A helical minibinder against a fungal RanBD1 domain

The target was a RanBD1 domain-containing protein from the Polyporaceae, a family of fungi. Its site was a face of beta strands bordered by loops, with hydrophobic side chains lying among charged ones.

Target sequence: MLMKCALVLCPVVTGEEDERVIAEAKGVKVYIKRGERDFCEGILGNVKLLRHKETRQERILFRREPVMKVSMNVRLGPLVRYTLDEAQGLLRLIIMEPVEGSEQGQVVVYALKRGKASKTDFSDFADSVLESLRTCGQVPA

Starting binder, 63 residues: QDEFDAYILREFERLLEYLESSGGSGSNERWIRALRSLIRNFRKIQRELQRLINDDDDDDDDN

This is the structural model for those sequences.
């Protein structure tokens, strides 16, 4: 009631208020390679697949533990390339991103490893991501 | 896993062809250059990733 109002105070604004959580996995590790830089060490955190309530645009949001700082924020689109290695529990996403403050582009590789997440949670998350990519992608099998 | 890597490399090649044909020059050149570099270094990149994964103390989940 009232506490929902302006008090929302409420919540720290996370930027997710207009999105539904389609899938989530906790205890996942992400390894990130940005352009020519080497892969960084794995980052432990929680990953979500989010869908905007109005536009239905989808993105993957990874927040590292324990401070929940955003380490990955990727909009899904038809140019995203991906592989899922179920045996290793490894989902790789390859994204083309502009370099901030530059006319240069870079390719970023995000590797999500099951880590501490259960096989089921990770598998369900990965399957949801793949379904979303097939829906927005134009690449048939 | 060799088939795995072959599949994704083939997808990169298709994406490269798309960028080269659809945008022509200029705006796509930065993406084309970056993608060519990724393709050229793909095996090195995958070995680096695997090393990091292995170093995370679960390095031998029955590799």
């Amino acid at each position: 009631m009232l506490m929902k109002c302006a008090l929302v105070l409420c919540p720290v604004v996370t930027g997710e208020e207009d999105e539904r959580v389609i899938a989530e996995a906790k205890g996942v590790k992400v390894y990130i390679k940005r352009g020519e830089r080497d892969f960084c060490e794995g980052i432990l955190g929680n990953v979500k697949l989010l869908r905007h309530k109005e536009t239905r645009q989808e993105r993957i949001l990874f927040r590292r533990e324990p401070v929940m700082k955003v380490s990955m924020n990727v909009r899904l689109g038809p140019l995203v390339r991906y592989t899922l290695d179920e045996a290793q529990g490894l989902l790789r996403l390859i994204i083309m991103e502009p370099v901030e403050g530059s006319e240069q582009g870079q390719v970023v590789v995000y590797a999500l490893k099951r880590g501490k997440a259960s096989k089921t949670d990770f598998s369900d998350f990965a399957d949801s991501v793949l379904e979303s990519l097939r829906t927005c992608g134009q690449v048939p099998a | 896993q060799d088939e795995f890597d072959a599949y994704i490399l083939r997808e990169f090649e298709r994406l490269l062809e798309y960028l080269e044909s659809s945008g022509g020059s200029g705006s796509n050149e930065r993406w084309i250059r970056a993608l060519r570099s990724l393709i050229r270094n793909f095996r090195k990149i995958q070995r680096e990733l695997q090393r990091l994964i292995n170093d995370d103390d679960d390095d031998d989940d029955d590799n």

The binder laid two helices across this face. All structures and outcomes here were predicted in silico, and none was measured. Each mutant was compared with the baseline, the best design up to that point.

The first mutant carried S to Q at position 27 and L to F at position 38, both in helix 2. S27 had no steady target contact, while L38 rested on target V107. Incorporating the pair was predicted to boost affinity greatly, and it became the baseline. Q27 also made no lasting contact, but F38 spanned target I94, V107 and V109, suggesting that the ring covered this hydrophobic patch more fully.

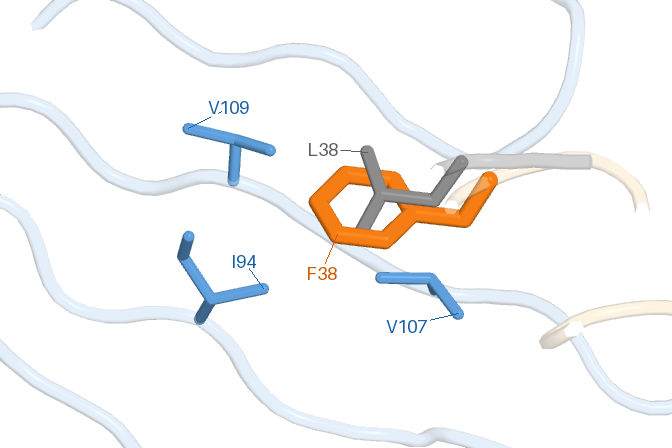
L to F at position 38 beside target I94, V107 and V109, with the old side chain gray, the new one orange and target residues blue. These views use one predicted model apiece and draw its polar contacts as dashes; a bond that most other predictions lack is treated as absent in the text.

Next came I to T at position 8 and F to W at position 12, in helix 1. I8 had touched target Y82 and T83, and F12 target R81 and I94. Predicted binding was weaker. W12 kept the same partners, but the smaller, polar T8 lost its own, a plausible cost.

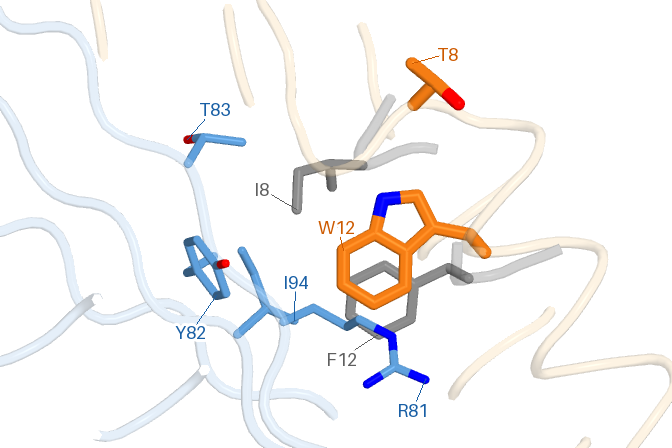
F to W at position 12 and I to T at position 8, with target R81, Y82, T83 and I94.

E to Q at position 48 was paired with L to R at position 52. E48 had grazed target F39, and L52 lay against target Y31 and F39. This mutant was expected to bind about as strongly as before, so the baseline stood. Q48 settled on F39, while R52 kept both aromatic partners, reached target C40 and E41, and hydrogen bonded to the F39 backbone. The added contacts brought no evident gain.

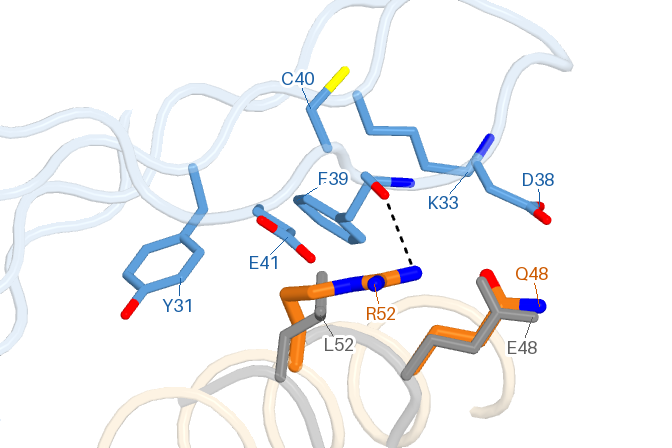
L to R at position 52 and E to Q at position 48, with target Y31, D38, F39, C40 and E41.

Another mutant combined R to K at position 30 with L to G at position 49. R30 had touched target Q104 and hydrogen bonded to the backbone of target E103; L49 sat among target Y31, F39, R92 and A111. The pair severely weakened the modelled interaction, and the binder could not be placed reliably. Glycine removes a hydrophobic side chain and destabilizes helices, which made it the likelier cause.

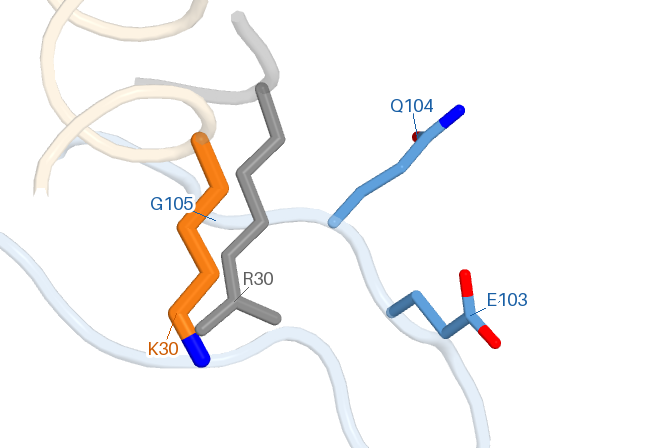
R to K at position 30, with target E103, Q104 and G105.

F to M at position 38 came with L to T at position 49, altering the contacts with target I94, V107 and V109 and with the cluster around target Y31. When these entered the baseline, predicted binding was greatly weakened. The binder's position was again uncertain, so neither mutation could be singled out, though both reduced hydrophobic bulk.

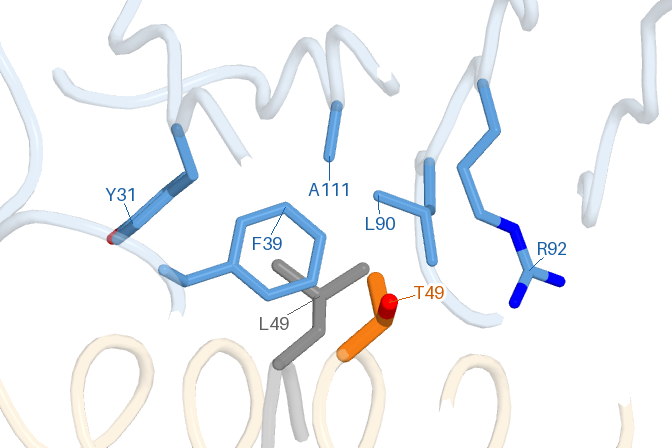
L to T at position 49, with target Y31, F39, L90, R92 and A111.

Y to K at position 18 accompanied L to R at position 35. Y18 had no regular partner, and L35 leaned on target M96. The variant was computed to be a much weaker binder. K18 found no partner, and R35 only brushed target V107. A charge was probably ill suited to this nonpolar surface.

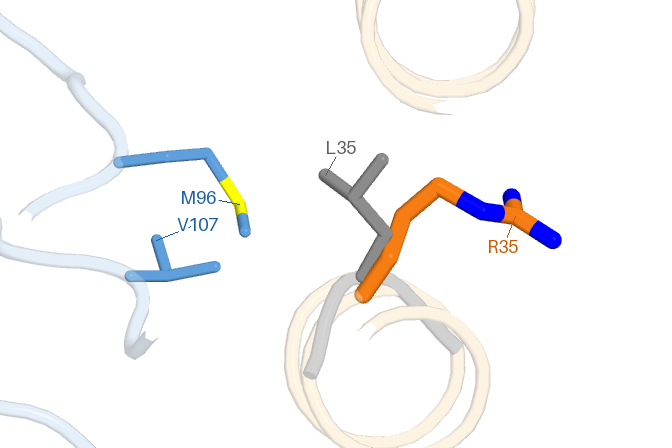
L to R at position 35, with target M96 and V107.

D to Y at position 5 and L to W at position 35 replaced a salt bridge to target R92 and the leucine on target M96. Incorporating them was predicted to reduce affinity. Y5 lost the bridge. W35 reached target R81, I94 and M96, but binder I8 and F12 each lost a contact, perhaps through crowding by the indole.

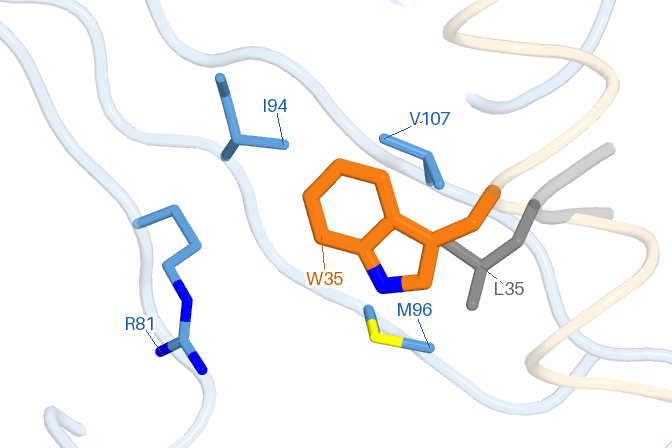
L to W at position 35, with target R81, I94, M96 and V107.

W to V at position 31 was joined by S to E at position 37. W31 had covered target M96, E97, P98 and G105, and S37 hydrogen bonded to target E36. Modelled binding afterward was weaker. V31 retained only M96, and E37 put a negative charge beside E36; both lost coverage and repulsion could have contributed.

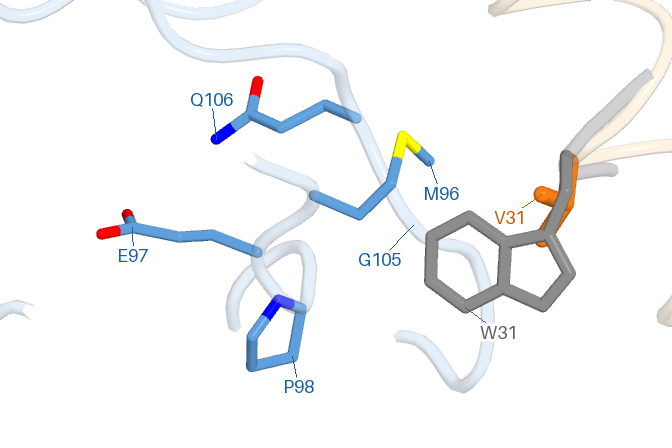
W to V at position 31, with target M96, E97, P98, G105 and Q106.

D to E at position 5 and R to D at position 30 changed the residues bonded to target R92 and the target E103 backbone. Following these mutations, the binder was expected to bind more weakly. E5 did not hold the salt bridge despite keeping its charge, implying that length mattered. D30 still touched target Q104 but lost the hydrogen bond.

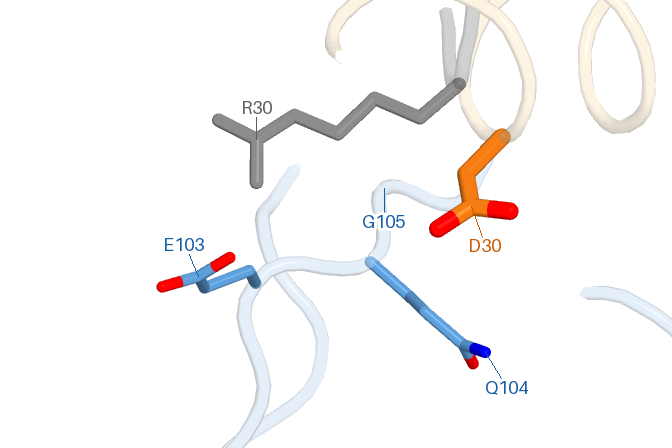
R to D at position 30, with target E103, Q104 and G105.

I to M at position 8 came with Q to R at position 50. I8 had rested on target Y82 and T83, and Q50 hydrogen bonded to target Q88. The pair strengthened the predicted interaction and was carried forward. M8 added target R81 and I94, whereas R50 gave up its bond and lay near the like charge of target R92. The longer reach of methionine was the more plausible benefit.

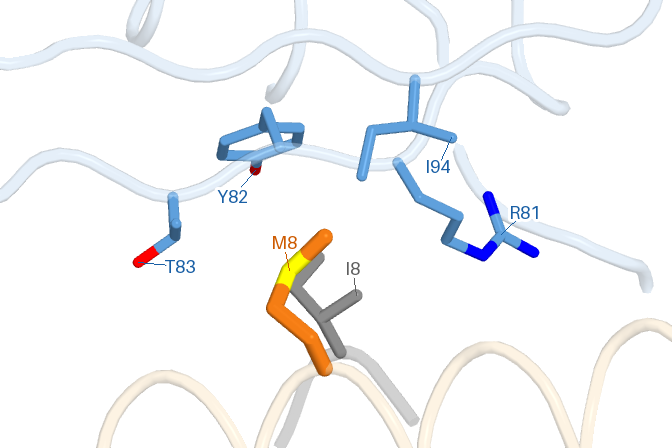
I to M at position 8, with target R81, Y82, T83 and I94.

F to A at position 12 was combined with L to F at position 49. F12 had touched target R81 and I94, and L49 target Y31, F39, R92 and A111. With both introduced, computed binding improved, giving a new baseline. F49 met target Y31, F39, L90 and A111, a setting that probably suited an aromatic ring. A12 scarcely reached I94, but helix 1 gained contacts with target T83, L84 and R92, so the smaller residue may have let it resettle.

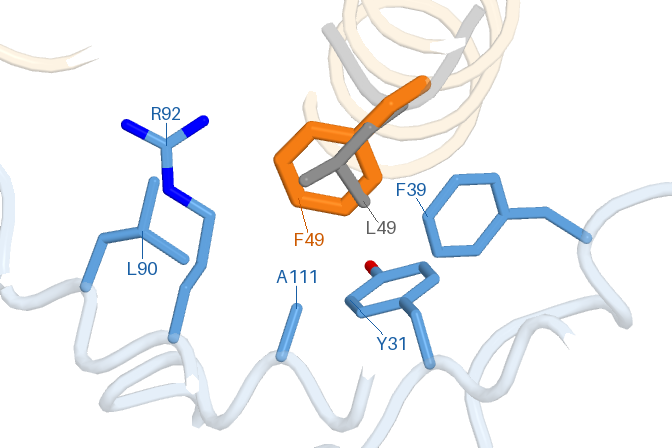
L to F at position 49, with target Y31, F39, L90, R92 and A111.

M to F at position 8 was paired with L to V at position 35. M8 now lay on target T83, R92 and I94, and L35 on target V107. The variant was about equal in predicted binding and was not retained. Both residues kept their partners, F8 adding target V109 and V35 adding target M96. These hydrophobic replacements were apparently tolerated together.

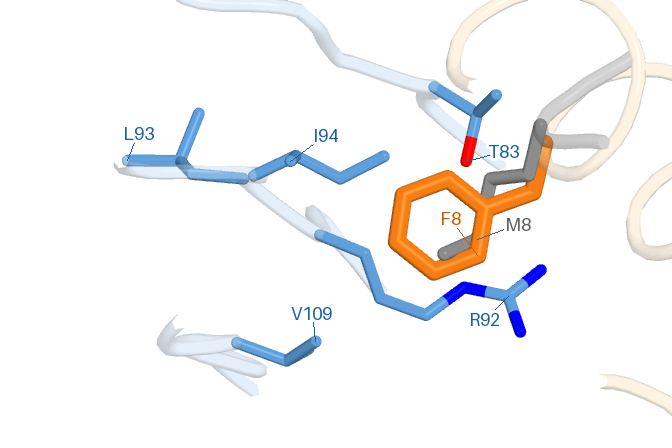
M to F at position 8, with target T83, R92, L93, I94 and V109.

Y to F at position 18 came with L to W at position 52. In this baseline Y18 touched target L79, V139 and P140, and L52 target Y31, F39 and E41. Incorporating the two was predicted to lower affinity. F18 kept only L79. W52 gained target C40 and a hydrogen bond to the F39 backbone but left Y31, and either loss might have mattered.

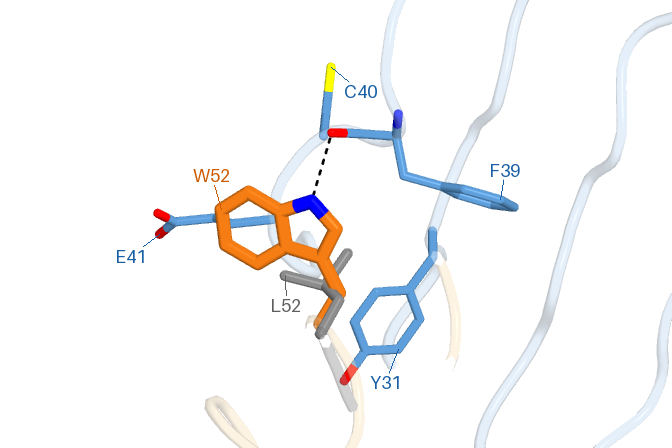
L to W at position 52, with target Y31, F39, C40 and E41.

Y to P at position 7 and L to H at position 52 altered a contact with target T83 and those with target Y31, F39 and E41. Binding was computed to be weaker. P7 still touched T83, but neighbouring helix 1 contacts shifted, consistent with proline distorting the helix. H52 held only F39.

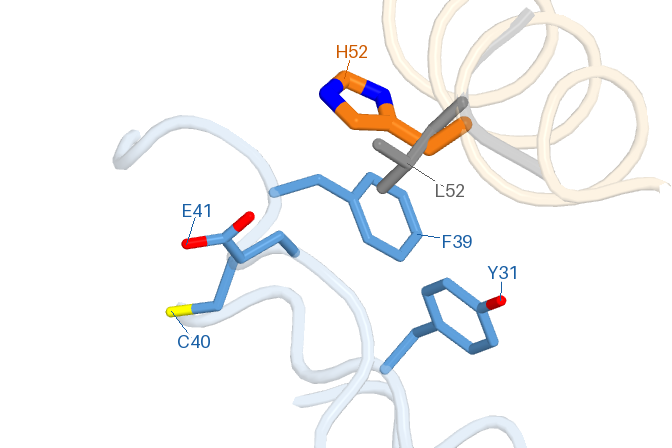
L to H at position 52, with target Y31, F39, C40 and E41.

D to G at position 5 accompanied L to F at position 15. D5 had bridged to target R92, and L15 nestled against target L79, R81 and M96. This mutant was expected to bind far more weakly. The bridge vanished, F15 lost R81, and binder L19 came away from M96. A flexible glycine and an oversized ring may both have unsettled helix 1.

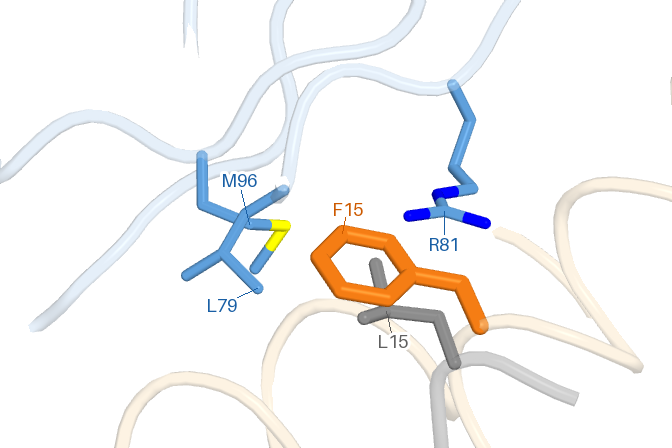
L to F at position 15, with target L79, R81 and M96.

E to F at position 11 was joined by I to Y at position 45. E11 had formed a salt bridge with target R81, and I45 touched target K33. The mutations weakened the modelled interaction. F11 lay along target R81, Y82 and T83, while Y45 added target F39, V109 and a hydrogen bond to R92. These gains evidently did not offset losing the bridge and several helix 1 contacts, including those with target L79.

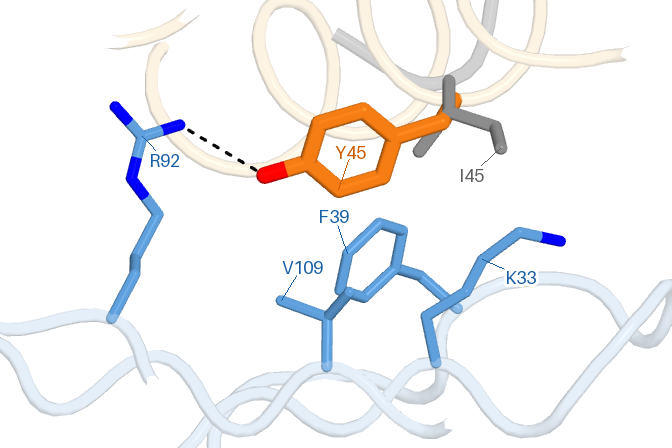
I to Y at position 45, with target K33, F39, R92 and V109.

L to F at position 52 came with D to S at position 61. L52 sat on target Y31, F39 and E41, while D61, in the binder's tail, only skimmed target R114. With these introduced, predicted binding weakened. S61 had no steady contact, and F52 gained target C40 but lost Y31. Tryptophan and histidine had also lost Y31, whereas arginine kept it, suggesting that rings fitted poorly here.

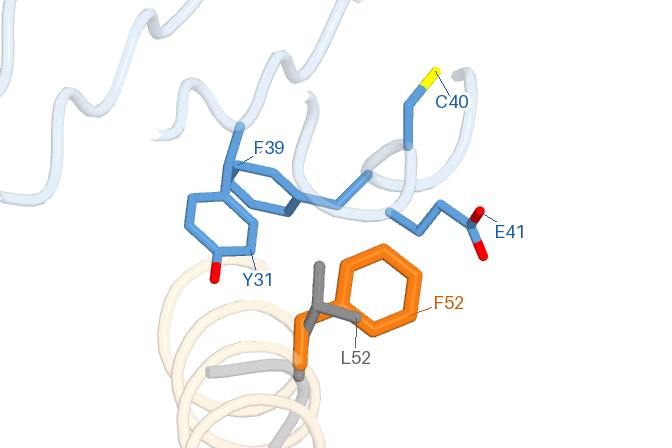
L to F at position 52, with target Y31, F39, C40 and E41.

The best design overall carried S to Q at position 27, L to F at 38, I to M at 8, Q to R at 50, F to A at 12 and L to F at 49. Its interface was modelled with confidence, and it was predicted to bind far better than the start.

Final binder: QDEFDAYMLREAERLLEYLESSGGSGQNERWIRALRSFIRNFRKIQREFRRLINDDDDDDDDN

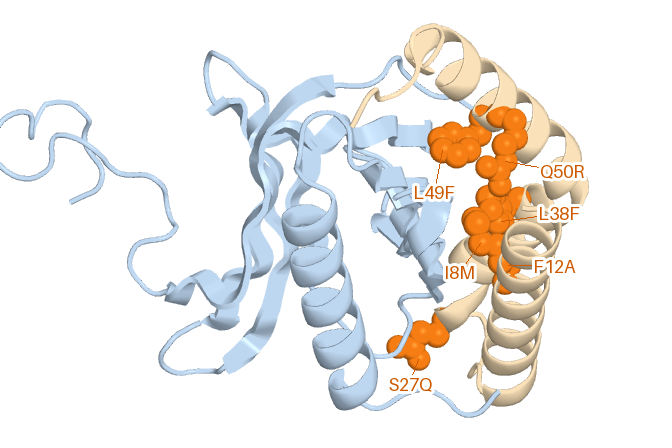
The final complex, with the target pale blue, the binder pale orange and side chains that differ from the start as orange spheres.

Since mutations came in pairs, the preferences at single positions remained inferences. The predictions favored large hydrophobic anchors on helix 2: F38 on target I94, V107 and V109, F49 among target Y31, F39, L90 and A111, and W31 across target M96 to P98. They also favored an aliphatic residue at binder position 35 and a side chain at 52, such as leucine, that stayed on target Y31. On helix 1 they favored methionine or phenylalanine at 8, leucine at 15 and room for a residue as small as alanine at 12, with binder D5 and E11 bridging to target R92 and R81.

The predictions disfavored shrinking the anchors, breaking those salt bridges, placing glycine or proline in the helices, and putting arginine or tryptophan at binder position 35, a ring at 52 or an acid beside target E36. New contacts tended not to help when they came at the expense of established ones.